# Reshaping a nanobody for an IDEAL domain-containing protein

The target is an IDEAL domain-containing protein from Savagea.

Target sequence: MENKYFYKQLPTTAQRQFQEETNQLLSDIYTDLFLQSVHQEQTIARIERLIDQALDDRDVEAFQQYSELLGTLEKE

Starting nanobody, numbered sequentially: QVQLVESGGGLVQPGGRLRLSCAASGFRYRIHIMQWYRQSPGTERELVAAIYGESGNTDYGDSVKGRFTISRDNAKTTVYLEMNSLKPEDTATYYCSADRAANQYWGRGTQVTVSS

The two are predicted to dock like this:
Amino acid sequence: MENKYFYKQLPTTAQRQFQEETNQLLSDIYTDLFLQSVHQEQTIARIERLIDQALDDRDVEAFQQYSELLGTLEKE
Amino acid sequence: QVQLVESGGGLVQPGGRLRLSCAASGFRYRIHIMQWYRQSPGTERELVAAIYGESGNTDYGDSVKGRFTISRDNAKTTVYLEMNSLKPEDTATYYCSADRAANQYWGRGTQVTVSS
Repeated sequence: MENKYFYKQLPTTAQRQFQEETNQLLSDIYTDLFLQSVHQEQTIARIERLIDQALDDRDVEAFQQYSELLGTLEKE
Repeated sequence: QVQLVESGGGLVQPGGRLRLSCAASGFRYRIHIMQWYRQSPGTERELVAAIYGESGNTDYGDSVKGRFTISRDNAKTTVYLEMNSLKPEDTATYYCSADRAANQYWGRGTQVTVSS
């Protein structure tokens, strides 16, 4: 059985509005995923600077703490 | 997948020189610490040299200080060990190690033999 309903009418005002709202939601979701990715990269860079400072200071405890945090973050 | 590959080992006479290389691949992000270790049969694995941090600070084992130099390329994915004034006591398998985000990775090692 072919899926014939799917398509042959001009959209009503409500169908057009729903399509526009759906397209906006998808755009918002993609924007949010992109911003999450940028935020994670920025967080990684900040932790890397803390790791570099701990290494320069020979602070073993801080290095271990930040490295474990970074490992958890990179697995998400 | 993360991989470390050592090269440059071989047979050399006492007083000779060798240059070891270790190429790291598969890391998405910067490596925090790169190190050389060595091990002879019947001994514990011993730290030879380390290079670490953005600044490139170095540390050496007491037995190699002044004779060996660790360095790395600009991309910080290849580490080198320049070995000078080699002694029979330097005979060992030399291993490369890399540390990132509380994980430590090891190469398979390269053999250095110092003998007449």

Every structure here comes from a model, and every effect on binding is predicted from those structures rather than measured.

## Step 1: A102L

We begin in the nanobody's CDR3 with A102L, and predicted affinity falls. Alanine rests against the target's S67 and E68. Leucine also reaches F63, but nearby R100 on the binder lets go of the target's L70, so the extra bulk may disturb the loop. The starting design remains our reference, the best so far, on which each step builds.

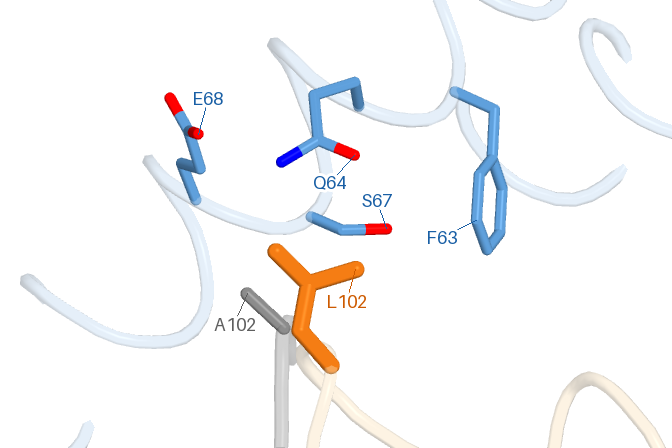
A102L beside the target's F63, Q64, S67 and E68, with the old side chain gray, the new one orange and target residues blue. Each close-up shows one of several predicted models, with close polar atoms joined by dashes; the discussion ignores those that don't recur across predictions.

## Step 2: Y52L and R100K

With Y52L in CDR2 and R100K in CDR3, the nanobody is predicted to bind more weakly. In the reference, Y52 lies against the target's L55 and hydrogen-bonds to R58, while R100 forms salt bridges with E48 and E74. The variant has no reliable placement, and we cannot apportion the blame.

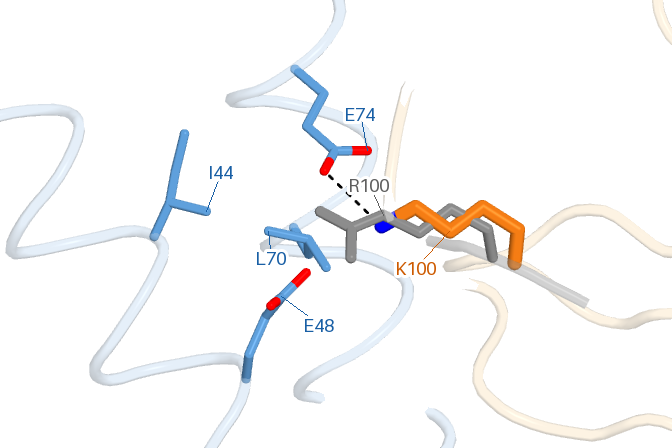
R100K with the target's I44, E48, L70 and E74.

## Step 3: Y52K

Now take Y52K alone: predicted affinity is essentially unchanged. Lysine's carbon chain still touches the target's L55, but the hydrogen bond to R58 gives way to a meeting of positive charges. That bond is apparently dispensable. A tie leaves the reference in place.

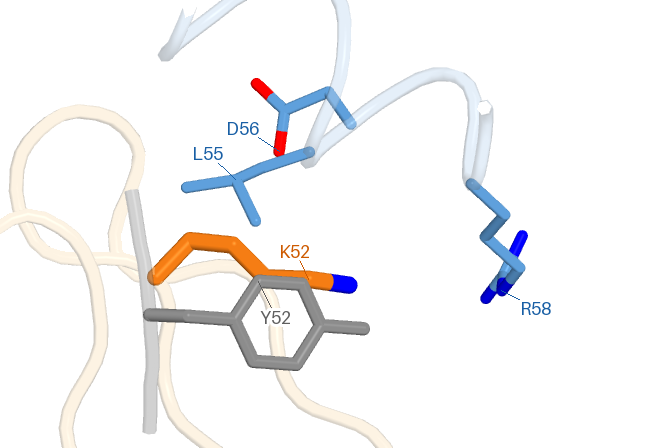
Y52K with the target's L55, D56 and R58.

## Step 4: A102G

A102G is expected to hurt badly. The methyl group that met the target's S67 and E68 is gone, and the model cannot settle on a complex. Glycine may also make the loop too flexible. With leucine disfavored too, alanine looks well sized, and we keep it.

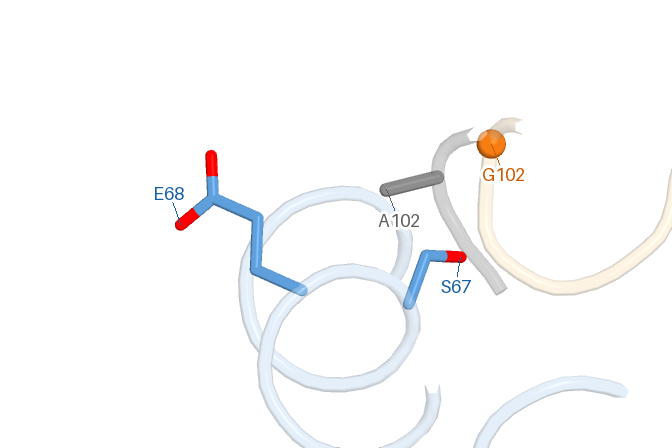
A102G with the target's S67 and E68.

## Step 5: I33V and Y52K

Combine I33V in CDR1 with Y52K, and predicted affinity falls. Isoleucine spans the target's L55 and F63, whereas the shorter valine reaches only L55. Lysine again sits near R58, and the binder's N57 loses its hydrogen bond to the target's D56. Since Y52K alone is neutral, the cost seems to come from valine or the combination. We drop both.

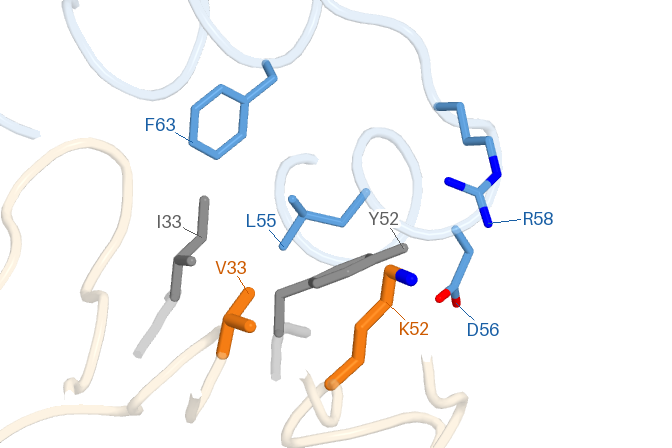
Y52K and I33V with the target's L55, D56, R58 and F63.

## Step 6: R30K and R100M

The pair R30K and R100M is predicted to bind far more weakly. The binder's R30 pairs with the target's D52, and R100 with E48 and E74. Lysine keeps a charge but has less reach, and methionine has no charge. Weaker pairing with these acids is a plausible cause, though there is no trustworthy structure to check.

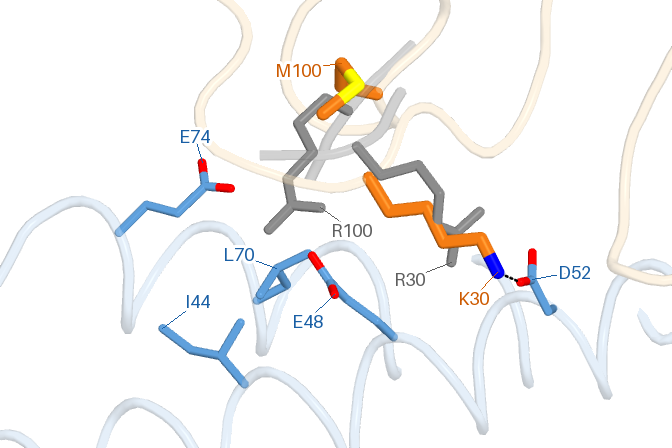
R30K and R100M with the target's I44, E48, D52, L70 and E74.

## Step 7: A101F

For A101F in CDR3, predicted affinity falls. Alanine touches the target's L70, but phenylalanine lies against Q64 and E68 instead. The whole nanobody shifts, and its Y29 loses contact with the target's I44 and E74, along with a hydrogen bond to E41. The ring is probably too large for the original arrangement, so alanine stays.

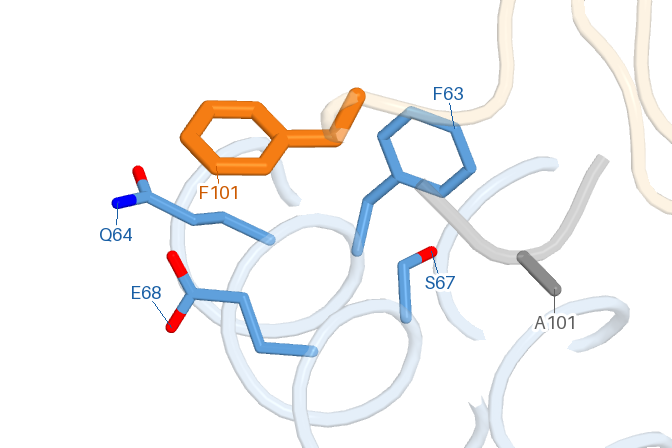
A101F with the target's F63, Q64, S67 and E68, the old binder laid onto the new pose.

## Step 8: Y29R and D99I

With Y29R in CDR1 and D99I in CDR3, predicted affinity rises. Tyrosine hydrogen-bonds to the target's E41 and rests on I44 and E74. Arginine keeps the I44 contact and forms salt bridges with both glutamates. At binder position 99, aspartate has no lasting contact and isoleucine only grazes the target's F63. Both replacements make the nanobody more positive toward an acidic surface, so either could contribute. This becomes the reference.

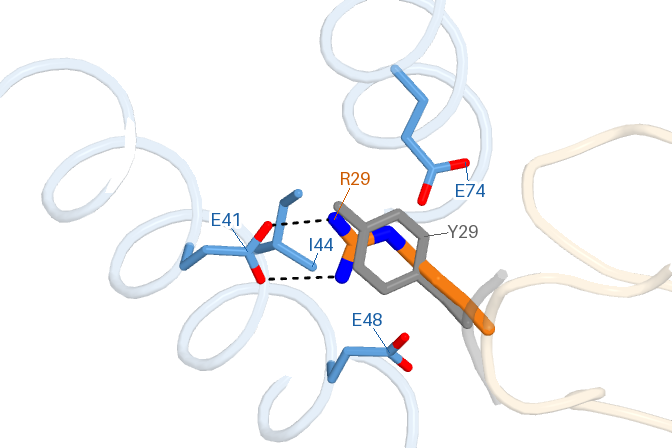
Y29R with the target's E41, I44, E48 and E74.

## Step 9: H32Y

H32Y, in CDR1, is expected to hurt a great deal. Histidine sits against the target's I51 and E48 and hydrogen-bonds to the latter. With tyrosine, no convincing complex emerges. Perhaps its hydroxyl-tipped ring is too long for the site. We keep histidine.

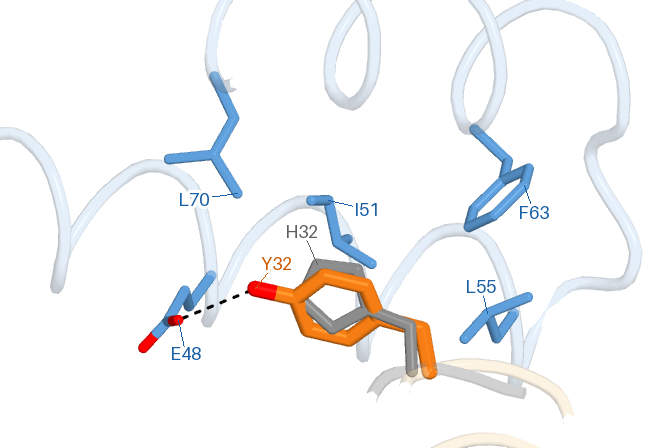
H32Y with the target's E48, I51, L55, F63 and L70.

## Step 10: Y52Q and A102T

Next come Y52Q and A102T, which together are predicted to bind more weakly. Glutamine trades tyrosine's hydrogen bond to the target's R58 for one to the backbone of L55. Threonine keeps alanine's partners, S67 and E68, but the binder's I33 slips off the target's F63. This fits a preference for alanine at 102 without isolating it. Neither is kept.

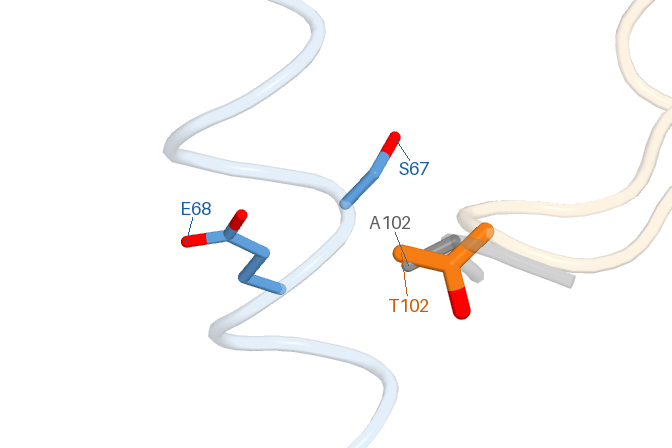
A102T with the target's S67 and E68.

## Step 11: R29Y and R100Y

R29Y with R100Y leaves predicted affinity about level. The salt bridges of both arginines disappear. In exchange, Y29 lies across the target's I44, L70 and E74, and Y100 both touches and hydrogen-bonds to E74. Aromatic packing and a polar tip may therefore compensate for lost charge. The reference keeps its arginines.

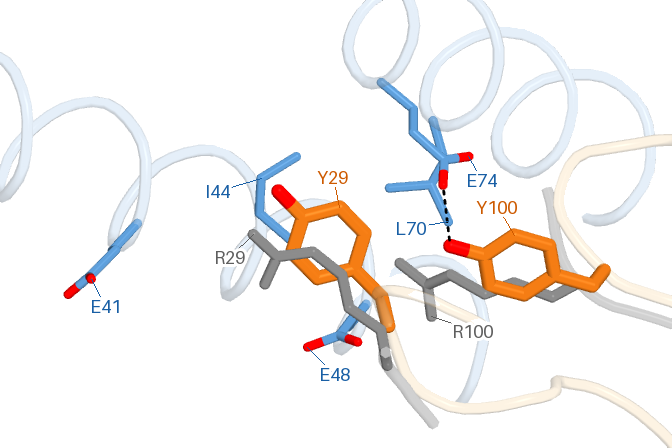
R29Y and R100Y with the target's E41, I44, E48, L70 and E74.

## Step 12: E54L and N57W

Back in CDR2, E54L with N57W is predicted to bind more tightly. Leucine keeps the backbone hydrogen bond to the target's D52 while removing a negative charge beside it. Asparagine only brushes the target, whereas tryptophan covers L55, D56 and R58 and hydrogen-bonds to D56 and the L55 backbone. The binder's Y52 leaves that leucine. Reduced repulsion and broader packing could both help, and the pair enters the reference.

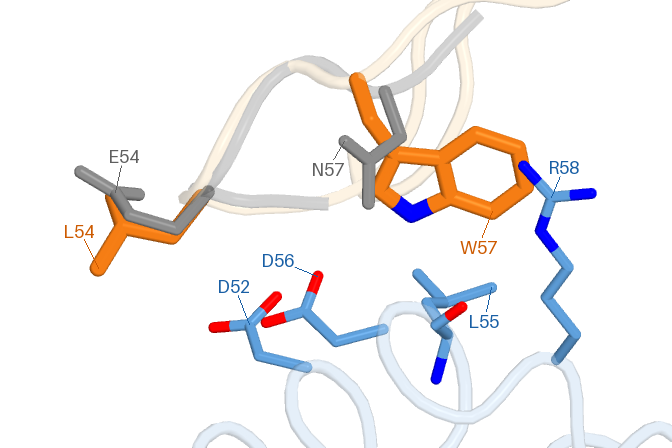
N57W and E54L with the target's D52, L55, D56 and R58.

## Step 13: S55N and R100G

Under S55N in CDR2 and R100G, predicted affinity falls steeply. Serine's hydrogen bond to the target's D56 becomes a backbone-mediated one, and the binder's L54 and W57 lose their backbone hydrogen bonds. Glycine offers nothing in place of the salt bridges to the target's E48 and E74. Either disruption could matter, and we discard both replacements.

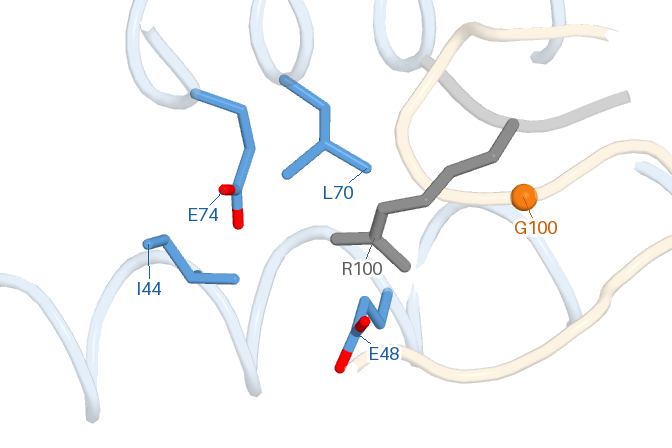
R100G with the target's I44, E48, L70 and E74.

## Step 14: I33V and A101S

I33V paired with A101S makes no appreciable difference to predicted affinity. This time valine holds both of isoleucine's partners on the target, L55 and F63. Serine keeps alanine's contact with L70 and adds a hydrogen bond to E74. These modest replacements seem tolerable together, but the reference stands.

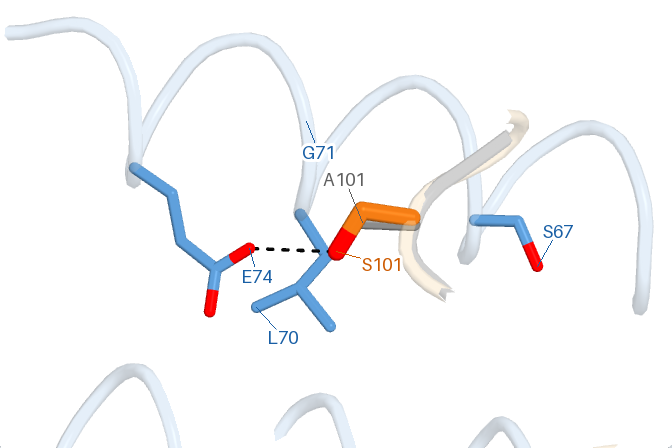
A101S with the target's S67, L70, G71 and E74.

## Step 15: R29F and R100T

The combination of R29F and R100T is predicted to bind much more weakly, so we set it aside. The arginines engage the target's E41, E48 and E74, and this variant finds no dependable position. The tyrosines of step 11 also remove both charges, but phenylalanine lacks their hydroxyl and threonine their reach, which may explain the contrast.

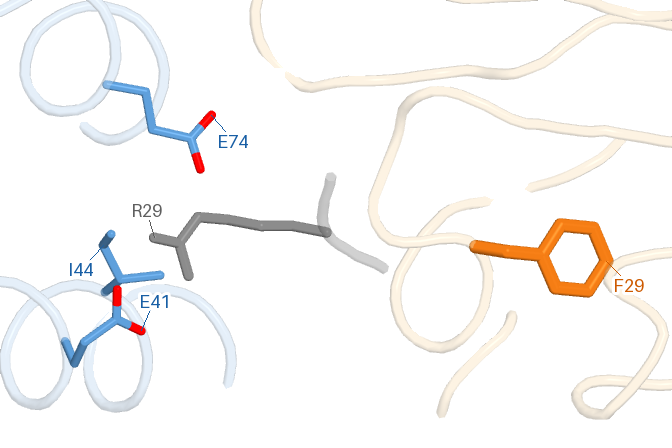
R29F with the target's E41, I44 and E74, the variant laid onto the earlier design's pose.

## Step 16: R29I and R100K

With R29I and R100K, predicted affinity again falls sharply. The nanobody shifts, and neither new residue holds a steady contact where the arginines gripped the target's glutamates. Lysine's charge at 100 is not enough in this pairing. Both arginines stay.

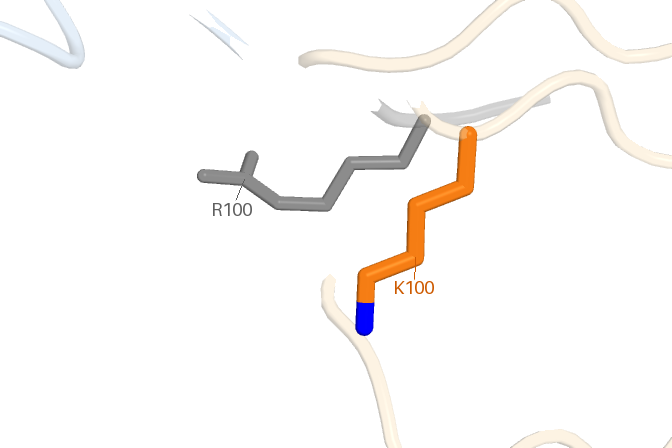
Close-up of R100K, the old binder laid onto the new pose.

## Step 17: H32F

H32F is expected neither to help nor to hurt. Phenylalanine gives up histidine's hydrogen bond to the target's E48, but lies against E48, I51 and L70. So a six-membered ring can fit. Tyrosine's trouble may lie in its hydroxyl, although that step used an earlier reference. Histidine remains.

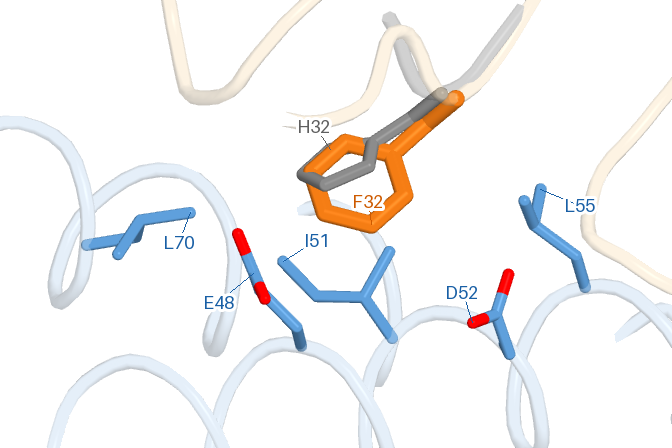
H32F with the target's E48, I51, D52, L55 and L70.

## Step 18: L54S and W57F

Together, L54S and W57F are expected to hurt severely. Serine keeps the backbone bond to the target's D52 and adds another hydrogen bond there. Phenylalanine still covers L55, D56 and R58, but cannot make tryptophan's hydrogen bonds, and the binder's A102 lifts off the target. The indole ring may be important, though serine could share the blame. The reference is unchanged.

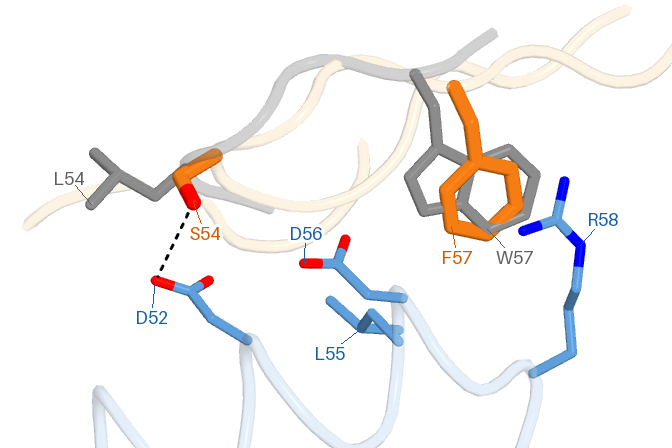
W57F and L54S with the target's D52, L55, D56 and R58.

## Step 19: I31P

With I31P in CDR1, predicted affinity rises. Neither residue makes steady contact with the target, but the neighbors rearrange. The binder's R28 gains a salt bridge with the target's E41, R29 switches from E74 to E48, and H32 gives up its E48 hydrogen bond while reaching F63. Proline restricts the backbone and may hold the loop in a favorable shape. We carry it forward.

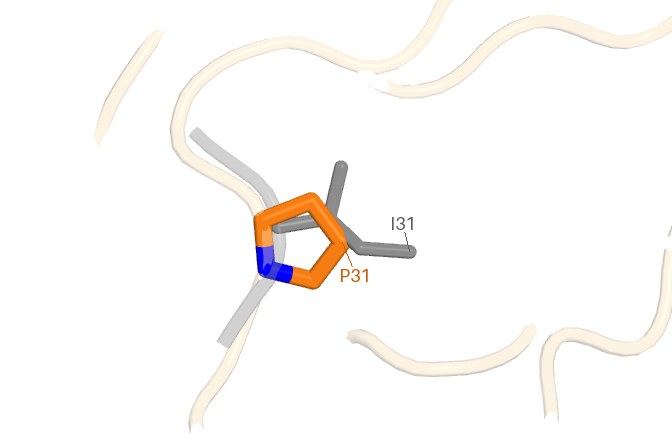
Close-up of I31P in the nanobody.

## The resulting nanobody

The best design carries Y29R, I31P, E54L, N57W and D99I. It is predicted to bind far more tightly than the starting nanobody, and its interface is modelled with confidence.

Final sequence: QVQLVESGGGLVQPGGRLRLSCAASGFRRRPHIMQWYRQSPGTERELVAAIYGLSGWTDYGDSVKGRFTISRDNAKTTVYLEMNSLKPEDTATYYCSAIRAANQYWGRGTQVTVSS

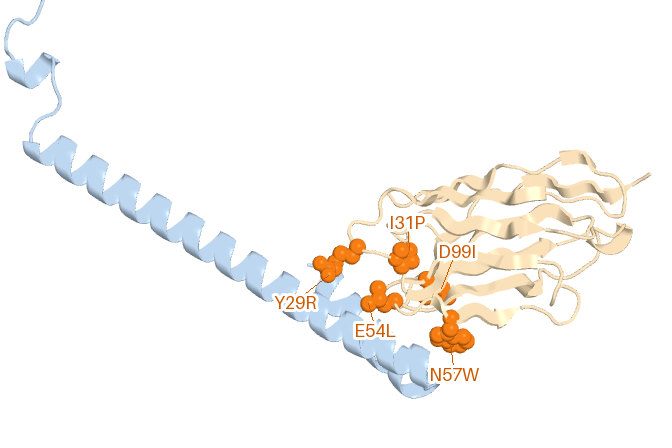
The whole final complex, with the target pale blue, the binder pale orange and side chains that differ from the start as orange spheres.

## What this target wants from a binder

The predictions favor long, positive side chains facing the target's acidic helices. The binder's R28 pairs with the target's E41, R29 with E41 and E48, R30 with D52, and R100 with E48 and E74. Tyrosines at 29 and 100 are tolerated together, but every other variant that replaces R100 fares worse, always with a second replacement alongside.

Over the target's I51, L55 and F63, they favor histidine or phenylalanine at binder position 32 and a branched hydrophobic residue at 33. In CDR2, the preferred combination is leucine at 54, serine at 55 and tryptophan at 57, which supplies packing and hydrogen bonds along the target's D52, L55 and D56. Proline at 31 appears to help indirectly.

In CDR3, small residues suit the target's S67, E68 and L70: alanine or perhaps serine at 101, and alanine at 102. The predictions argue against bulk at either position, glycine at 102 and tyrosine at 32. More tentatively, they disfavor acidic residues at 54 and 99, close to this negatively charged surface.